# Changing a helical minibinder against a phage structural protein

A phenylalanine on a target helix, flanked by lysines and tyrosines, was the landmark of this site. The target was a virion structural protein from an unclassified member of the Caudoviricetes, possibly just one domain of it.

Target sequence: MLRDRTIVIDSKEEFYDKYVRYMTTQILRDIRSEMELDDYGGNYANVKYDSSGAAWFEIHVSHILTKELKLSLREAMGKHGWLIEIIDEASPTNETGESIVTRIKIYLTHGELVR

Starting binder, 94 residues: NRQRERLIEARRTTRGMIRILRRIVEEEGGNPDLLRVLDLLESVLEDLFDEYLAVDSPIEHAQATSSAIHLFDFYSVEYFGYSYDEVLEMLRRQ

All structures and changes in binding described here were predicted, not measured.

The binder's second and third helices met that phenylalanine, target F15, and its neighbors, while the third also reached target I64 to T66, D88 and I100. Each variant was built on and compared with the reference, the best design up to that point. Changes were always in the binder, and the residues they touched belong to the target.

## Y to V at position 75

Y75, on the third helix, lay against F15 and K18 and hydrogen-bonded to the F15 backbone. Valine was predicted to be damaging. It kept only the F15 contact, and binder E78 lost its salt bridge to target K18, so looser contact around that lysine may have contributed.

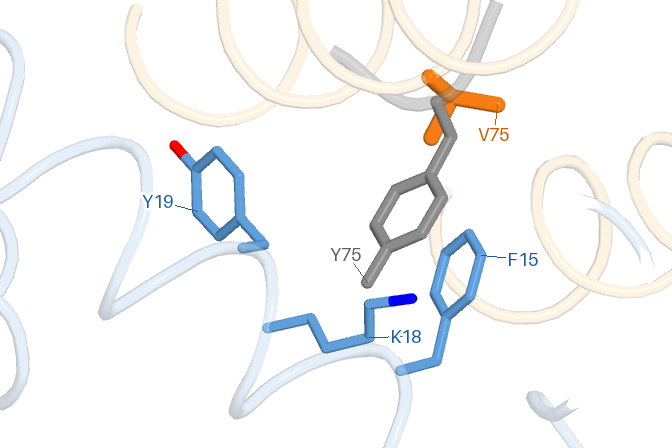
Y to V at position 75 beside target F15, K18 and Y19, with the old side chain gray, the new one orange and target residues blue. Here and below, any dashes link polar atoms that lie close in one sampled model; a bond that most other predictions lack is treated as absent in the text.

## Y to F at position 79

Y79, further along that helix, touched R5 and hydrogen-bonded to K18. Removing its hydroxyl was predicted to be tolerated, and the reference stayed. The ring now met I7 and I9, nonpolar contacts that perhaps offset the lost bond.

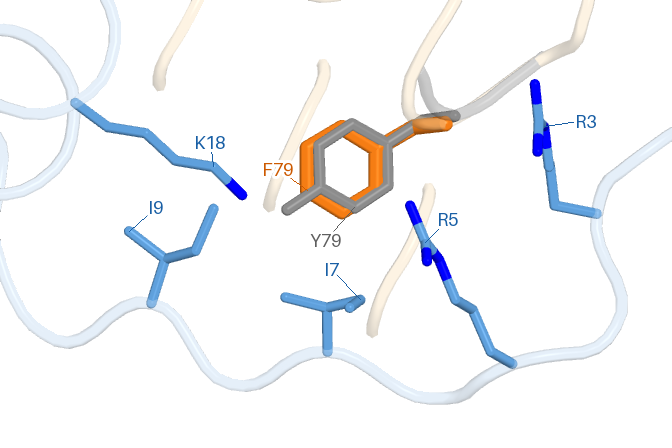
Y to F at position 79 with target R3, R5, I7, I9 and K18.

## R to K at position 2

R2, on the first helix, only grazed T96. Lysine was computed to make little difference and was not kept. It preserved the positive charge and rested against E98, while binder Q3 lost its hydrogen bond to that residue's backbone, possibly an even trade.

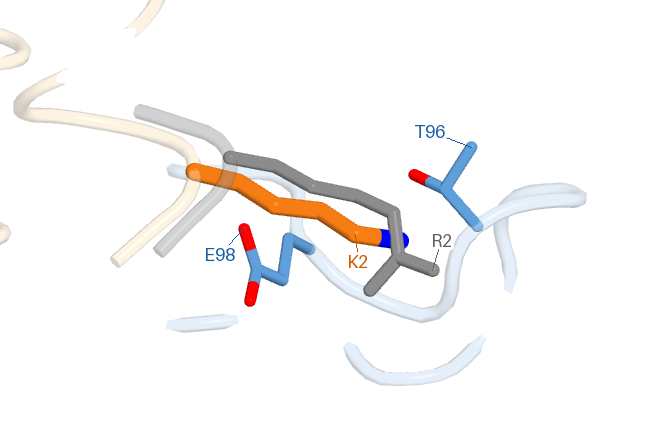
R to K at position 2 near target T96 and E98.

## D to E at position 33

D33, on the second helix, had no lasting target contact. Glutamate was predicted to be tolerated, without displacing the reference. The longer side chain reached I7, but an acid presumably gains little from touching a hydrocarbon.

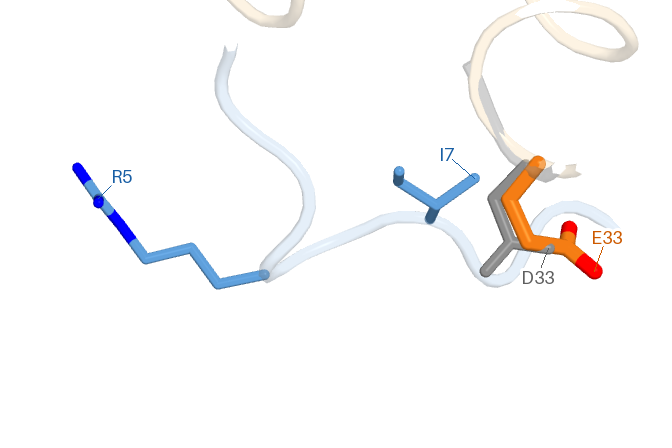
D to E at position 33 near target R5 and I7.

## E to D at position 28, Y to F at position 75

E28, on the first helix, made no consistent contact, while Y75 touched F15 and K18 and bonded to the F15 backbone. Together, the changes were computed to be favorable, and this variant became the reference.

D28 touched L2, F75 nestled against F15 and Y19, and binder L71 gained contact with target Y16. A ring without a hydroxyl may suit these aromatic surroundings, though neither change was tested alone.

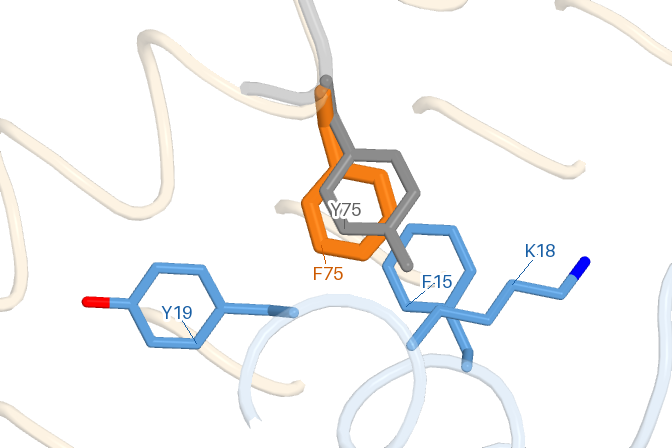
Y to F at position 75 among target F15, K18 and Y19.

## D to L at position 73

D73 sat on the third helix without a regular target partner. The prediction for leucine was unfavorable. It found no partner either, although binder V37, S43 and L71 lost contacts along the target's F15 helix. The contacts did not reveal why this change had such reach.

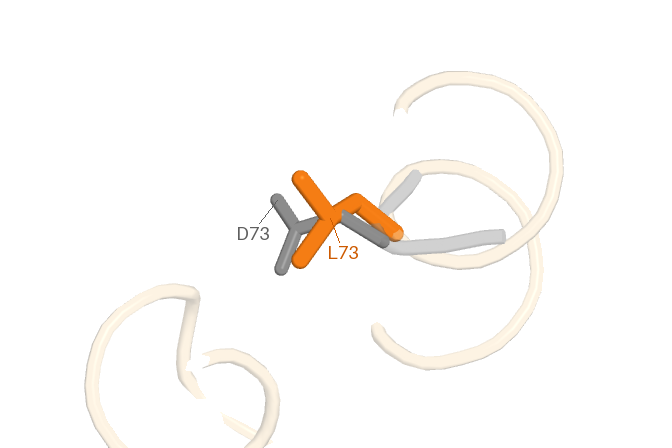
D to L at position 73, with no target residue close enough to be drawn.

## V to F at position 37, E to N at position 78

V37, on the second helix, touched F15, and E78, on the third, held R5 through a salt bridge and a backbone hydrogen bond. This pair was predicted to be severely damaging. The binder could no longer be placed reliably, so new contacts could not be read. Crowding near F15 and loss of the charge pair were both plausible causes.

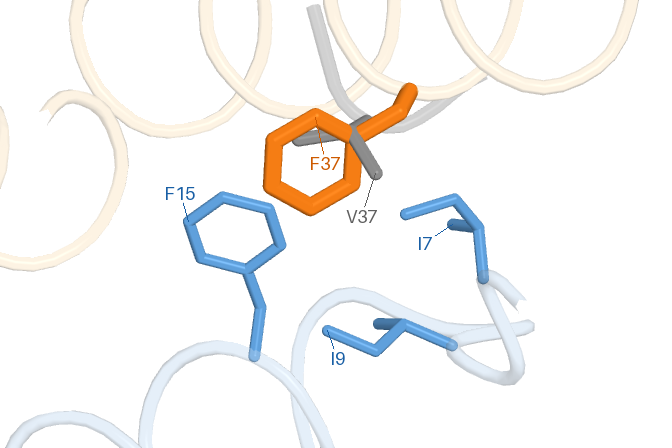
V to F at position 37 with target I7, I9 and F15.

## E to A at position 26, S to A at position 67

E26, on the first helix, had no stable contact, and S67, on the third, just brushed Y19 and T66. The two alanines were predicted to be advantageous, and both were carried forward.

Neither gained a contact, but binder D28 and N31 formed hydrogen bonds to the backbone at the target's N-terminus. Alanine favors helices and may have steadied the binder, though the credit could not be divided.

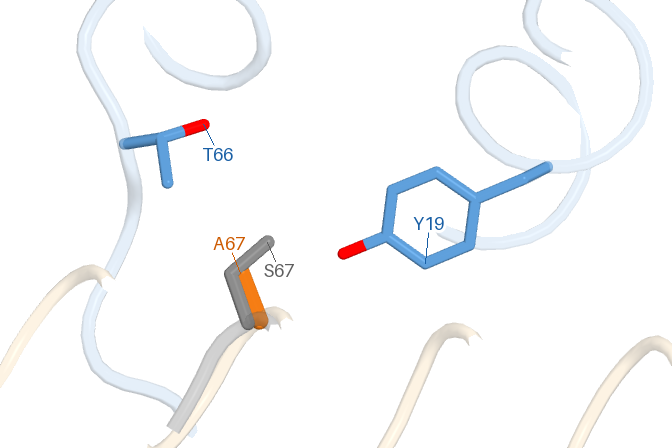
S to A at position 67 near target Y19 and T66.

## N to S at position 31, Q to E at position 63

N31, in a loop, touched R3 and bonded to the backbone of L2 and R5. Q63, on the third helix, lay along I64, L65 and T66 and hydrogen-bonded to D88. The combination was computed to be unfavorable.

S31 lost hold of the target. E63 gained a salt bridge to K70 but put a negative charge beside D88. Either that repulsion or the lost backbone bonds could have outweighed the gain.

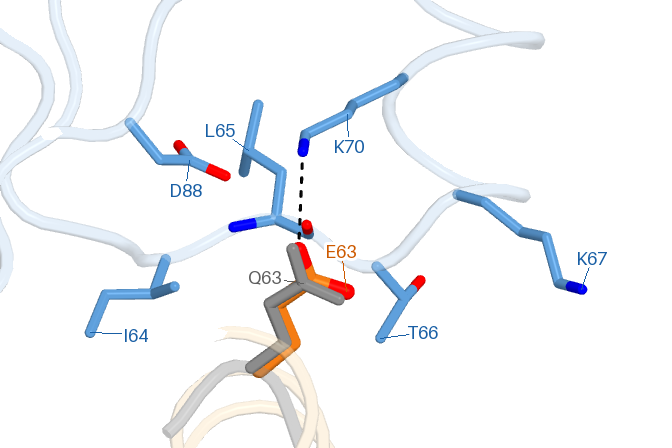
Q to E at position 63 with target I64, L65, T66, K67, K70 and D88.

## I to R at position 59, Q to E at position 63

I59, on the third helix, touched D88, the hydrogen-bond partner of Q63. Changing both was predicted to be damaging. R59 formed a salt bridge with D88 and touched I100, but E63 sat near the same acid and lost L65 and T66. The new charge pair apparently could not compensate.

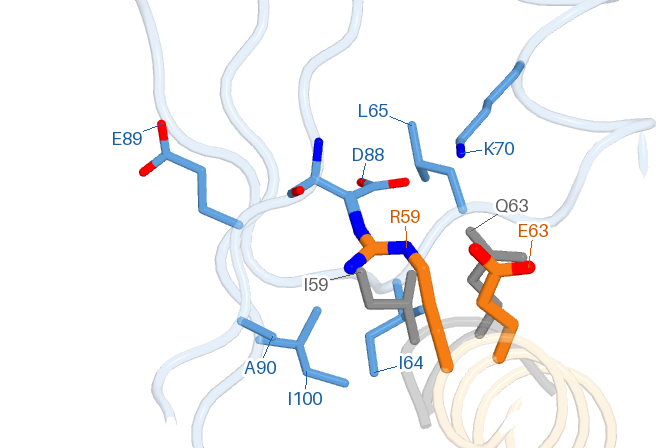
Q to E at position 63 and I to R at position 59, with target I64, L65, K70, D88 and I100.

## H to S at position 70

H70, on the third helix, touched M23 and H63 and hydrogen-bonded to the latter. Serine was computed to be favorable and entered the reference. It gave up H63, kept M23 and hydrogen-bonded to Y19. As the only change, it earned the credit, probably because a small hydroxyl fitted beside that tyrosine better than a ring did.

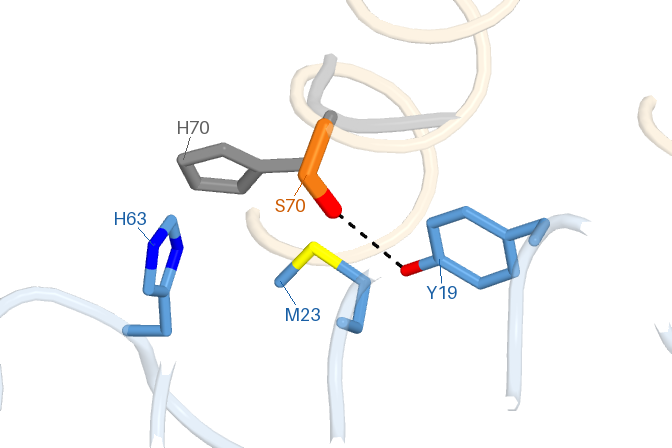
H to S at position 70 beside target Y19, M23 and H63.

## L to H at position 40, L to H at position 71

L40, on the second helix, lay against K12 and F15, and L71, on the third, against Y16 and Y19. The histidines were predicted to be highly damaging, leaving no trustworthy model of the complex. Polar rings likely suited this greasy center poorly, though either one might have been responsible.

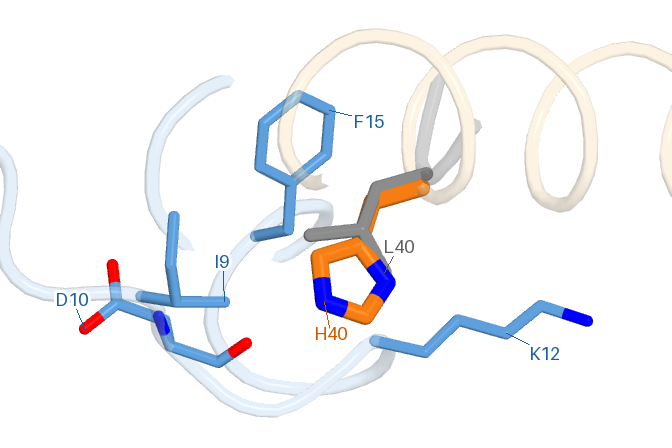
L to H at position 40 with target I9, D10, K12 and F15.

## S to V at position 70, F to V at position 80

S70 bonded to Y19 and touched M23, while F80, late in the third helix, only skimmed L2. The computed result was strongly unfavorable. V70 touched M23 and H63 but could not bond to Y19, and V80 remained marginal. The missing hydroxyl was one suspect, but removing the large ring might also have disturbed the binder's fold.

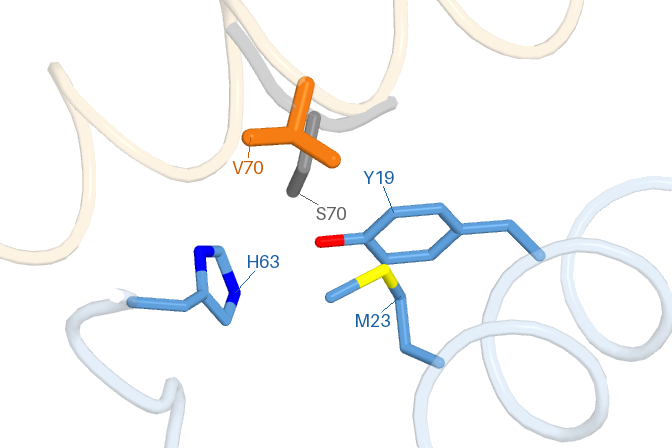
S to V at position 70 with target Y19, M23 and H63.

## A to F at position 62, Q to N at position 63

A62, on the third helix, touched I100, and Q63 spanned I64 to T66 and bonded to D88. This variant was predicted to be very damaging. F62 still met I100, and N63 kept the D88 bond but lost the whole I64 to T66 stretch. Extra bulk, shorter reach or both may have unseated this part of the helix.

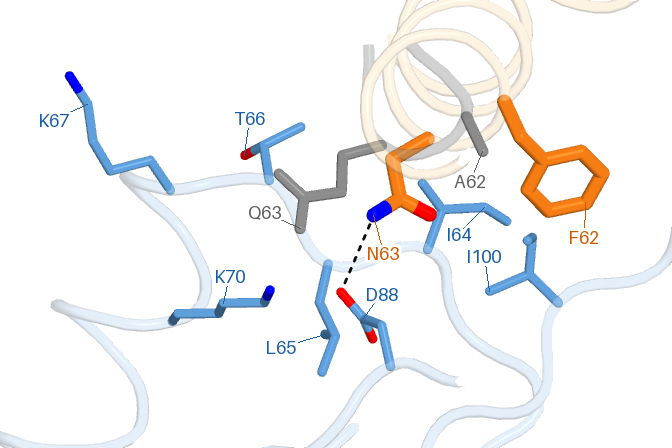
Q to N at position 63 and A to F at position 62, with target I64, L65, T66, D88 and I100.

## R to E at position 6, F to A at position 75

R6, on the first helix, bonded to the E98 backbone, and F75 touched F15 and Y19. The pair was predicted to be tolerated, and the reference stood.

E6 lost contact and A75 kept only F15, while binder I59 and Y79 reached target I100 and I9. Those gains may have compensated. The contacts did not explain why alanine passed where valine had not, but a ring at 75 was apparently not essential in this background.

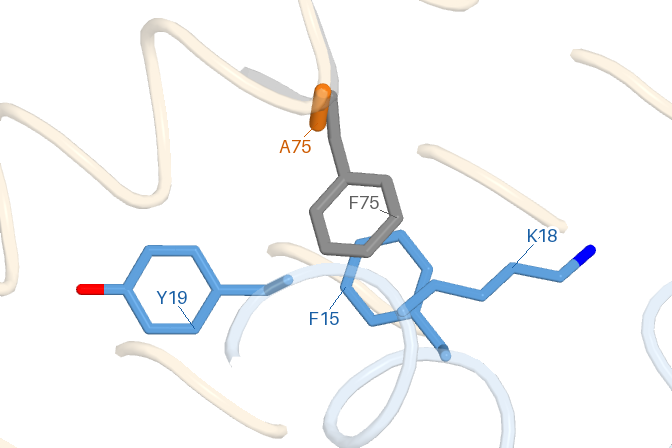
F to A at position 75 near target F15, K18 and Y19.

## R to A at position 6, D to N at position 33

In the reference, R6 bonded to the E98 backbone and D33 now touched T6. These changes were computed to be roughly neutral and were not adopted. A6 made no lasting contact and N33 shifted to I7, suggesting that neither the arginine's bond nor the aspartate's charge mattered much.

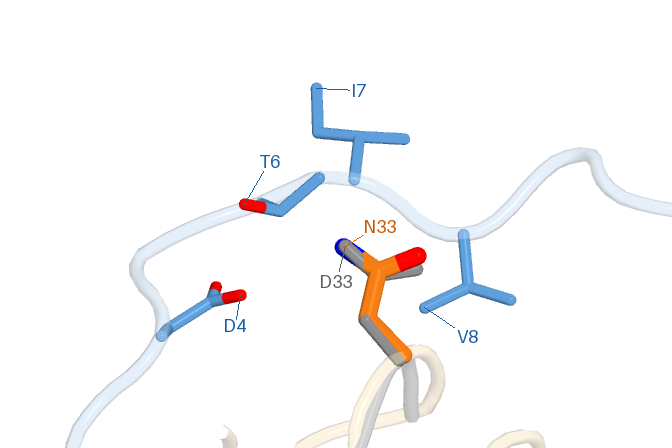
D to N at position 33 with target D4, T6, I7 and V8.

## A to Q at position 62

A62 rested against I100. On its own, glutamine was predicted to be damaging. It touched both I64 and I100, but binder S66 lost its bond to the target's I64 backbone and binder I59 left target D88. As with phenylalanine, a larger side chain may have displaced its neighbors.

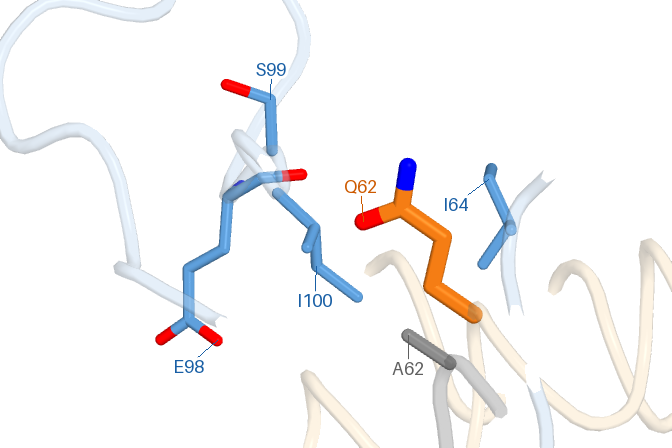
A to Q at position 62 with target I64, E98, S99 and I100.

## D to Q at position 47, Q to T at position 63

D47, on the second helix, formed a salt bridge with K12, and Q63 linked I64 to T66 with D88. Replacing both was computed to be unfavorable. Q47 still bonded to K12 but without the opposing charge, and T63 lost L65 and D88. Either loss could have accounted for the result.

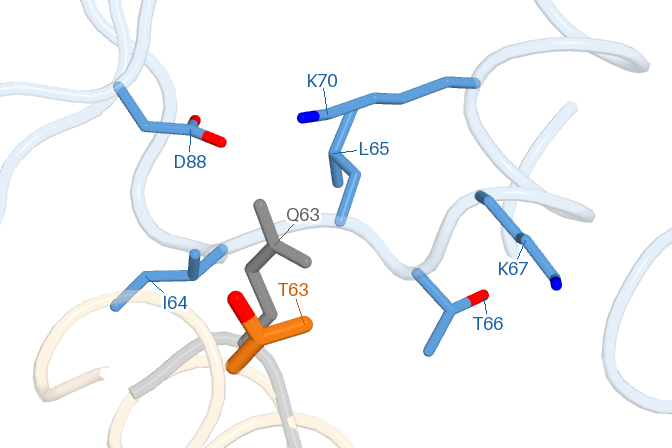
Q to T at position 63 with target I64, L65, T66 and D88.

## The final design

The best design overall was the reference established by H to S at position 70. It also carried E to A at position 26, E to D at position 28, S to A at position 67 and Y to F at position 75. It was predicted to bind far better than the start, with a confidently modelled interface.

Final sequence: NRQRERLIEARRTTRGMIRILRRIVAEDGGNPDLLRVLDLLESVLEDLFDEYLAVDSPIEHAQATSAAISLFDFFSVEYFGYSYDEVLEMLRRQ

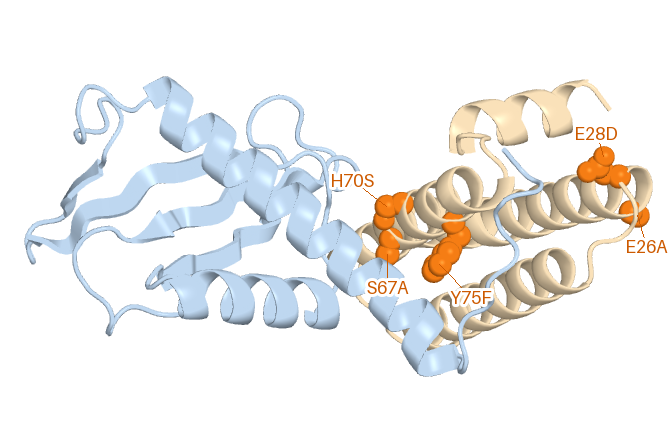
The final complex, with the target pale blue, the binder pale orange and side chains that differ from the start as orange spheres.

## What the target wants

The predictions favored a nonpolar surface over target F15, Y16, Y19 and Y22, supplied by binder V37, L40, L41, V44, L71, F74 and F75. Position 75 had some latitude, whereas variants with histidines at 40 and 71, or phenylalanine at 37 plus asparagine at 78, fared very badly.

Around that center, the favored binder offered a small hydroxyl at 70 for target Y19, an acid at 47 for target K12, and a small residue at 62 against target I100. Glutamine at 63 both covered target I64 to T66 and bonded to target D88. Every variant replacing it did worse, although each carried a second change. Binder positions 2, 6, 33 and 79 accepted the substitutions tried.

The predictions argued against bulk at 62, an acid or a shorter side chain at 63, and leucine at 73. An added salt bridge did not ensure a gain, and positions with little target contact could still shift the predicted binding.